The starting design is a helical minibinder of 69 residues, modelled with its first and fourth helices lying against a PTS EIIA type-2 domain-containing protein.

The target sequence: MTLIKSNNIFMDRNFTTLKEVMDFLSEQAIALGISDDQEAIYKSLIKREAEGSTGMMEGFAIPHAKDSSIKHTDIVIIQLNKKIEWESLDGGGIDFVIALFVPDSDAGTTHLKLLSQVARLLLHKDVTNGLKRAQSAEEIEKLLNEKLEEN

The starting binder: PNEEKKKLILKMLLDYLEIDLGFTEEEVKMIEQSIDYAEEGDDDKAKELIEKMDDDSKKALNIILKFLQ

The predicted pose of the binder on its target:
């Protein structure tokens, strides 16, 4: 079970475009020690989004990067202060980003398990409401890790 | 309500199989059909499809069923 760290959670960000979010995610992949190749991460995120948008529903998106430069599976979260344009399954904009980073060496069903676990959390209104109302990275960390441990 | 959300999550997971894991459209359809049969209570037809799957498709199906319940 992957535990989410408050250092990986970024609150109240005022990005306005998908590019800004992807730039930020690739920068944080380096800063957090997830990867040593920022350009590869950016390209992986953009390529995946182009193949089929990762915007889901109710303002949530789950973009993901899979690349040989990724050293370990990790999650980065961004709470945006307003919805931005991002193609999604329900047609709405995105204001909450749960990004997944997975090494190529862990390809296959390991990625499917993580994606499934994160997506299942979005079925629960108490979780989605709690994430949107959270006022600190620590609140998000506690909520998500408690729910991931229950699964 | 939750049923609509489950359908969206299933769509995302099936897309992930094809886009990210390289499953063929035919393999994804077989996985989807077996899930449909299981949800309808037609366990015999679901089992019949599962017996035709290769190991990777079976693993993917098991993961999806576990997290959709």
């Amino acid at each position: 079970m992957t535990l989410i760290k408050s250092n990986n959670i970024f609150m109240d960000r005022n990005f306005t475009t998908l590019k800004e979010v992807m730039d930020f995610l690739s920068e944080q992949a380096i800063a957090l020690g997830i990867s040593d190749d920022q350009e590869a991460i950016y390209k992986s995120l953009i390529k995946r989004e182009a193949e089929g948008s990762t915007g889901m529903m109710e303002g949530f998106a789950i973009p993901h990067a899979k690349d040989s430069s990724i050293k370990h599976t990790d999650i980065v979260i961004i709470q945006l202060n307003k919805k931005i344009e991002w193609e999604s399954l329900d047609g709405g904009g995105i204001d909450f980003v749960i990004a997944l980073f997975v090494p190529d060496s862990d390809a296959g069903t390991t990625h499917l398990k993580l994606l499934s676990q994160v997506a299942r959390l979005l079925l629960h209104k108490d979780v989605t409401n709690g994430l949107k109302r959270a006022q600190s990275a620590e609140e998000i960390e506690k909520l998500l890790n408690e729910k991931l441990e229950e699964n | 309500p939750n049923e609509e959300k489950k359908k969206l999550i299933l769509k995302m997971l099936l897309d992930y199989l094809e886009i990210d894991l390289g499953f063929t459209e035919e393999e994804v359809k077989m996985i989807e059909q077996s899930i449909d049969y299981a949800e309808e209570g037609d366990d015999d037809k679901a089992k019949e499809l599962i017996e035709k799957m290769d190991d990777d498709s079976k693993k993917a199906l098991n993961i999806i069923l576990k997290f959709l319940q």

Helix 1 does most of the touching. Its middle covers a greasy stretch of the target formed by Met56, Met57, Leu112, Leu115, Ala119 and Leu123. Toward either end, binder Lys5 pairs with target Glu58 and binder Asp20 with target Arg48. Helix 4 runs alongside, meeting the target between Thr109 and Arg120.

The structures, and every verdict on whether binding rises, falls or holds, come from computation rather than measurement. Each variant is built on the best design so far, the template, and compared with it.

The first variant combines Lys5Phe and Ile64Ala. Besides its salt bridge to Glu58, binder Lys5 rests against target Met57 and Leu123, while binder Ile64 makes no lasting contact. The predicted bond with the target is weaker than in the template, and the binder cannot be placed reliably. Losing the charge pair could be responsible, but so could trimming an isoleucine that may support the fold.

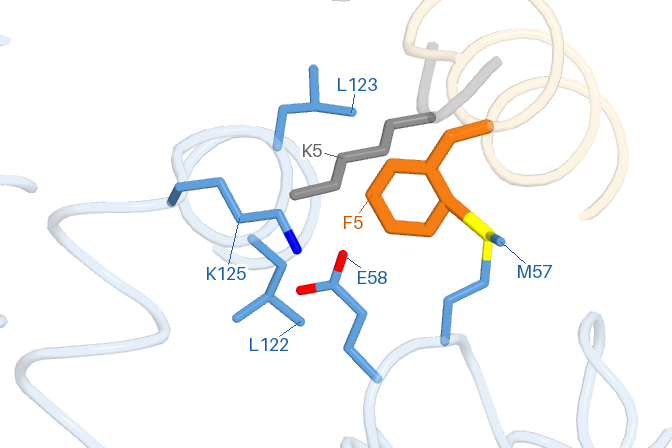
Lys5Phe beside target Met57, Glu58 and Leu123, with the old side chain gray, the new one orange and target residues blue. Only one of the repeated predictions is pictured each time, with dashes for its possible hydrogen bonds; only those that persist from model to model count as bonds in the text.

Leu8Val and Leu13Thr come together. Binder Leu8 touches target Met57 and Leu89, and binder Leu13 touches target Leu115 and Ser116. Judged against the template, this variant's modelled hold is looser, with no dependable pose. Both replacements are shorter and branch at the beta carbon, which may cost reach and helical stability, though their effects cannot be separated.

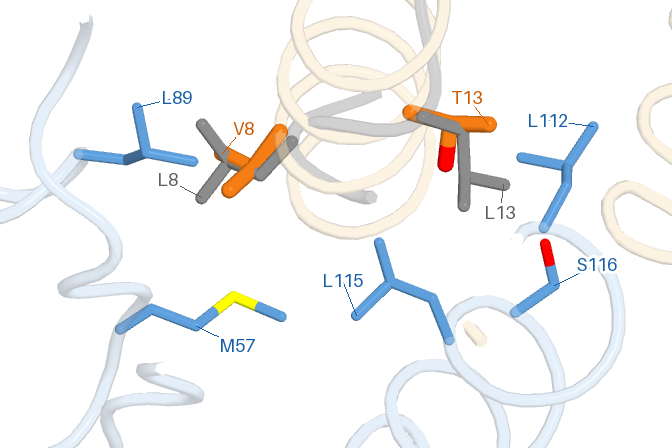
Leu8Val and Leu13Thr with target Met57, Leu89, Leu115 and Ser116.

Ile9Glu changes a binder residue nestled among target Met57, Ala119 and Leu123. The swap is predicted to weaken binding, and the complex has no well-defined arrangement. The likely trouble is that a carboxylate must shed its water to enter this greasy patch and gets little in return.

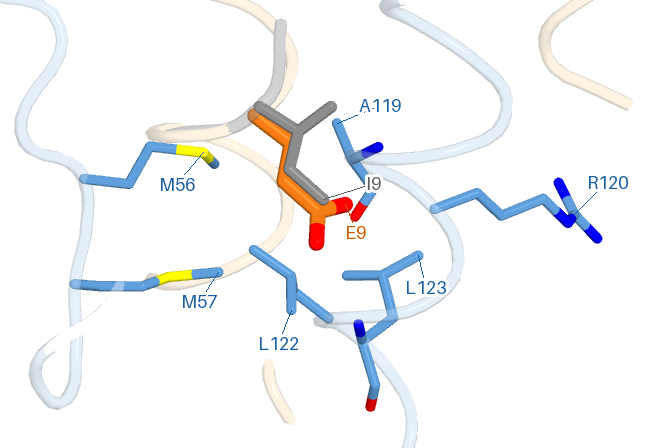
Ile9Glu, laid onto the template's pose, near target Met57, Ala119 and Leu123.

The next variant carries Tyr16Phe and Gln69Asn. Binder Tyr16 lies against target His64, His111, Leu112 and Leu115 and hydrogen-bonds to His111, while the terminal Gln69 only grazes target Arg120. The computed bond is about as strong as in the template, which stays unchanged. Phe16 keeps the same neighbours without the hydrogen bond, and Asn69 remains peripheral. The ring seems to matter more than its hydroxyl.

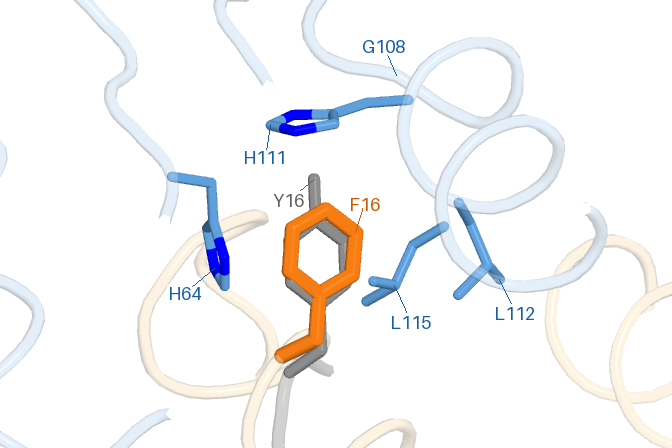
Tyr16Phe among target His64, His111, Leu112 and Leu115.

Leu68Val shortens a residue near the binder's C terminus that has no consistent partner on the target. The predicted hold is neither appreciably firmer nor looser, and the swap is not kept. Valine stays off the interface too, which probably explains the indifference.

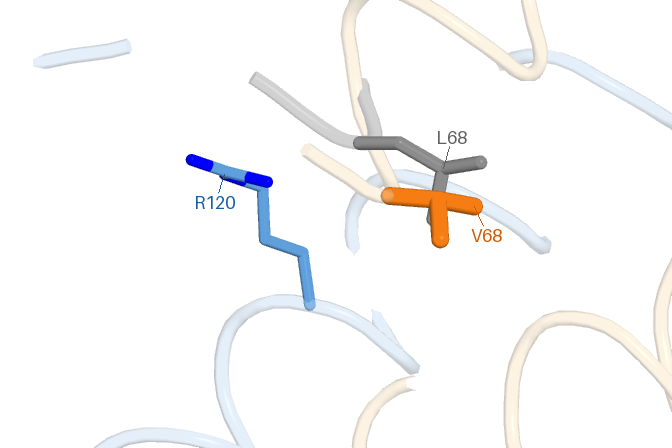
Leu68Val with target Arg120.

Lys66Asp reverses the charge of a binder residue that just brushes target Arg120. It improves predicted binding and becomes part of the template. Residue 66 now forms a hydrogen bond to Arg120 involving backbone, with no salt bridge in evidence. An acid near that arginine, and near the end of the target-facing helix, plausibly removes some repulsion that the lysine brought.

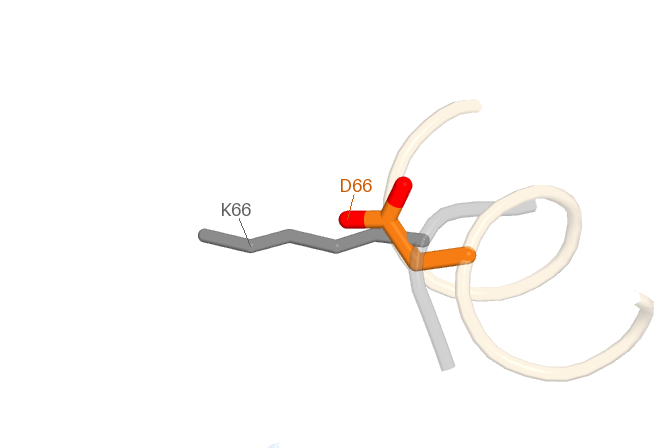
Lys66Asp on the binder, with no target residue close enough to draw.

Lys6His is paired with Leu21Val. Binder Lys6 leans on target Leu123, and in this template binder Leu21 reaches target Gly108 and Leu112. The bond is expected to be weaker than the template's. His6 still meets Leu123, but Val21 retains Gly108 and loses Leu112. The shorter reach is a reasonable suspect, although the histidine may contribute.

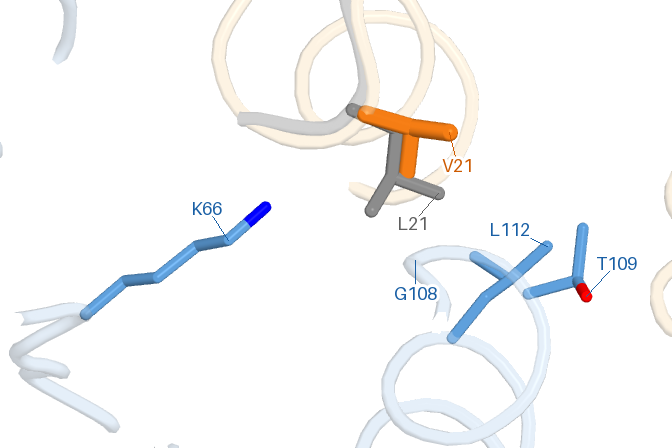
Leu21Val near target Gly108, Thr109 and Leu112.

Leu21Met comes with Ser57Glu. Binder Leu21 again starts against target Gly108 and Leu112, and binder Ser57 stands clear of the target. The modelled hold is much firmer, and both swaps enter the template. Met21 keeps the leucine's partners and adds target Thr109, while Glu57 stays out of contact. A long, flexible side chain may follow this surface better, but the glutamate could help through charge or helix stability, so neither can claim the gain alone.

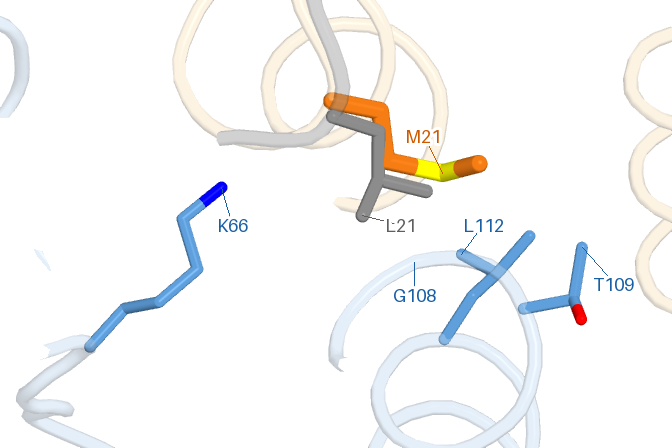
Leu21Met near target Gly108, Thr109 and Leu112.

Met12Ala cuts back a binder side chain that spans target Met56 and Leu115. The swap weakens computed binding. Ala12 loses both and touches target Leu89 instead, and neighbouring contacts shift. Binder Lys5, Leu8 and Leu13 let go of target Leu123, Leu89 and Leu112 respectively, while binder Tyr16 gains Arg48 and Asp20 gains His111. The methionine probably fills a space that sets how the whole helix sits.

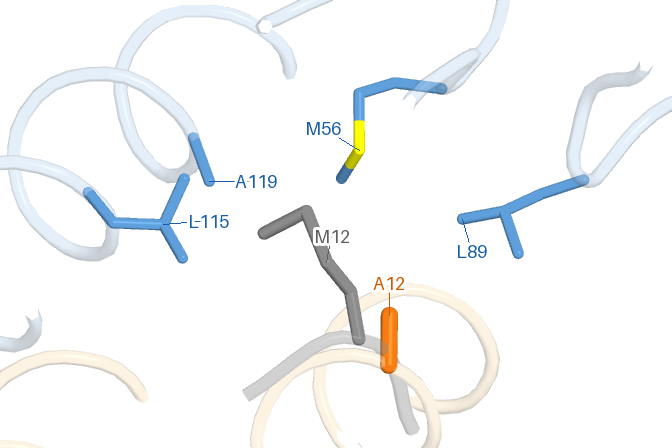
Met12Ala with target Met56, Leu89 and Leu115.

Tyr16Arg and Ala60Asn are made together. Binder Tyr16 occupies its site among target His64, His111, Leu112 and Leu115, and binder Ala60 skims target Thr109 and Leu112. The predicted bond is weaker than in the template. Arg16 abandons the ring's site and forms a salt bridge with target Glu51, but also comes up against the positive Arg48. Binder Asp20 gains a hydrogen bond to His111 while nearing the negative Glu51, and binder Ile9, Leu17 and Ile19 lose contacts. Asn60 does settle against Leu112. The new polar interactions apparently fail to repay the lost packing, though either swap could be at fault.

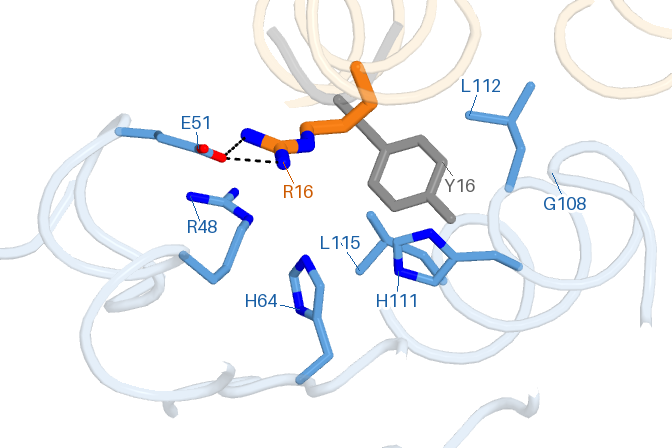
Tyr16Arg with target Arg48, Glu51, His64 and His111.

Another variant joins Met21Phe to Lys59Arg. Binder Met21 covers target Gly108, Thr109 and Leu112, and binder Lys59 also rests on Thr109. Against the template, the modelled hold is far looser. Phe21 trades Gly108 for His111, and Arg59 scarcely reaches Thr109. Binder Tyr16 picks up target Arg48, but binder Leu8, Met12 and Leu13 lose target Leu89, Leu115 and Leu112 respectively. A rigid ring may be levering helix 1 out of place, although the arginine's share is unknown.

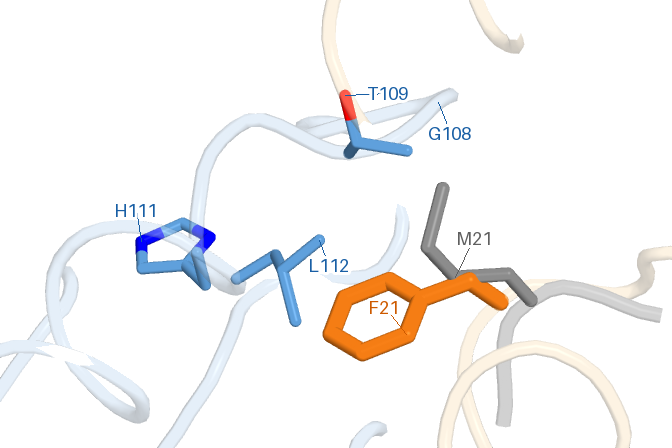
Met21Phe with target Gly108, Thr109, His111 and Leu112.

Ala60Glu, on its own, enlarges the small binder residue at the fringe of target Thr109 and Leu112. It is predicted to weaken binding. Glu60 contacts both and hydrogen-bonds to Thr109, yet binder Met21 loses its touch on that threonine. The glutamate may crowd the methionine while putting charge beside a leucine. The earlier Asn60 variant is also consistent with this spot preferring something small.

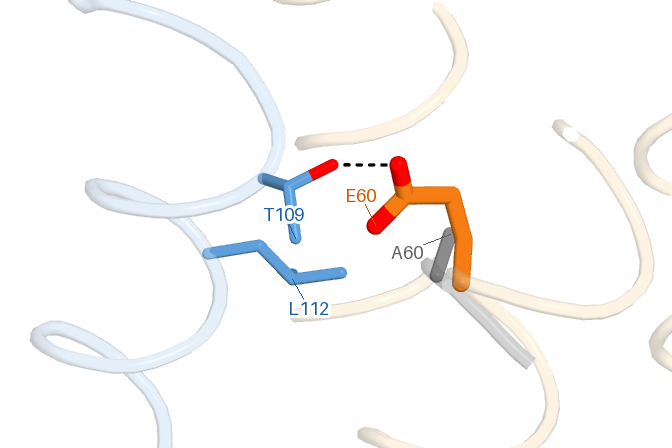
Ala60Glu beside target Thr109 and Leu112.

Lys5Phe now appears alone, replacing the binder lysine that lies along target Met57 and Leu123 and pairs with Glu58. The computed bond is much weaker than in the template. Phe5 touches Met57 and Glu58, but the salt bridge and the Leu123 contact are gone, and farther along binder Ile19 parts from target Arg48. Lysine probably suits the site because it offers a hydrocarbon stem with a charged tip. This swap may also account for the first variant's result.

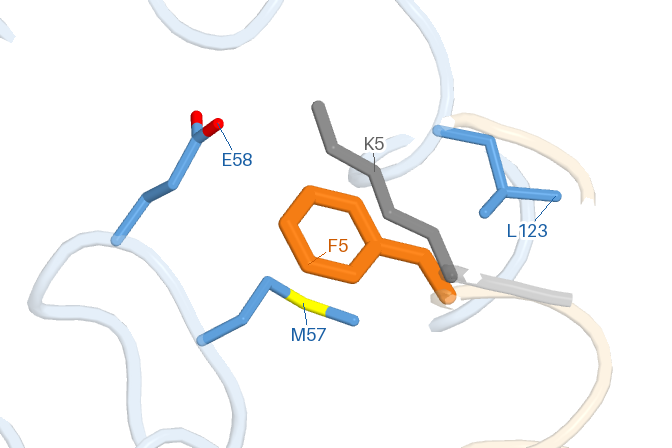
Lys5Phe with target Met57, Glu58 and Leu123.

Leu17Glu is combined with Asp66Met. Binder Leu17 sits against target Leu112, while binder Asp66 has only a marginal contact with Arg120 in this template. The predicted hold is far looser, and no trustworthy pose emerges. Pressing a charge against Leu112 is likely costly, much as at position 9, but the variant also gives up the aspartate that helped earlier.

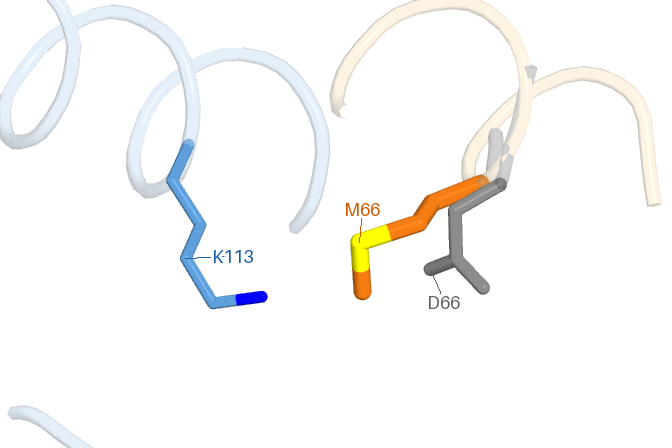
Asp66Met, laid onto the template's pose, near target Lys113.

Tyr16Phe returns with Leu17Ile. Binder Tyr16 has its usual histidine and leucine neighbours and its hydrogen bond to target His111, and binder Leu17 touches target Leu112. The pair improves predicted binding, and both swaps are carried forward. Phe16 keeps the ring contacts without the hydrogen bond, and Ile17 still meets Leu112, so the contacts do not explain the gain. The earlier neutral Phe16 variant hints at a role for the isoleucine, but it had a different partner swap and template.

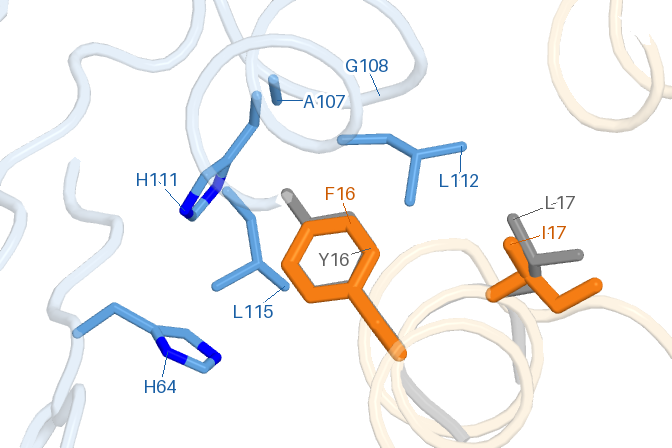
Tyr16Phe and Leu17Ile with target His64, His111, Leu112 and Leu115.

Leu10Val and Asp42Gln alter binder residues in helix 1 and in a loop, neither regularly in touch with the target. The modelled bond is about as strong as the template's, and neither swap is retained. The new side chains also stay away from the interface, so they presumably have little to act on.

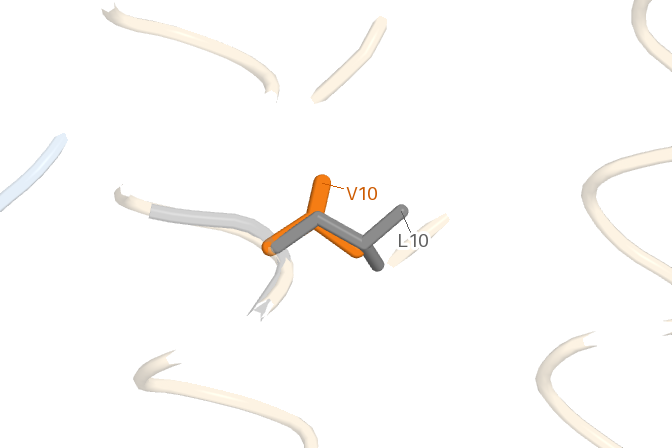
Leu10Val on the binder, with no target residue near enough to show.

The best design overall therefore carries Tyr16Phe, Leu17Ile, Leu21Met, Ser57Glu and Lys66Asp. It is predicted to bind far better than the starting design, with a confidently modelled interface.

Its sequence: PNEEKKKLILKMLLDFIEIDMGFTEEEVKMIEQSIDYAEEGDDDKAKELIEKMDDDEKKALNIILDFLQ

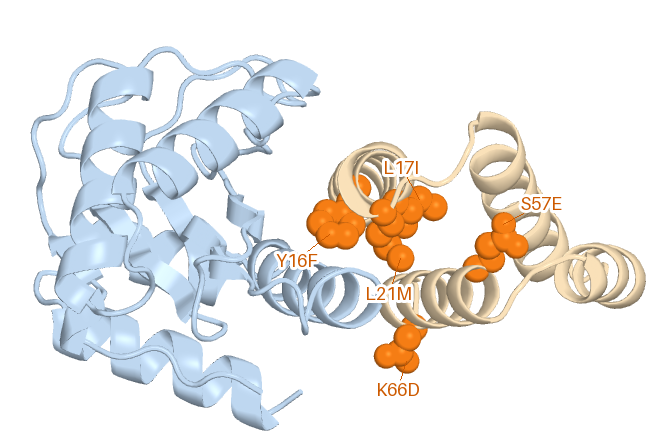
The final complex, with the target pale blue, the binder pale orange and the side chains that differ from the start as orange spheres.

For this target, the predictions favor a continuous hydrophobic face on binder helix 1. That means isoleucine at 9 against target Met57, Ala119 and Leu123, and a full-length methionine at 12 against Met56 and Leu115. On evidence from paired swaps, they also favor leucines at 8 and 13, an aromatic ring at 16 beside target His64 and His111, an aliphatic residue at 17, and methionine at 21 over target Gly108, Thr109 and Leu112. Binder Lys5 should remain to pair with target Glu58.

On helix 4, the predictions favor alanine at 60 and aspartate over lysine at 66, with Glu57 retained as Met21's companion. Binder Asp20, paired with target Arg48, and binder Ile19, Ile63 and Phe67 also carry the modelled interface, though none is tested. The changes to avoid are charges in the greasy patch, shortened side chains along the contact face, phenylalanine at 5, and probably a bulky ring at 21. A new hydrogen bond or salt bridge is not expected to help if it disturbs the packing around it.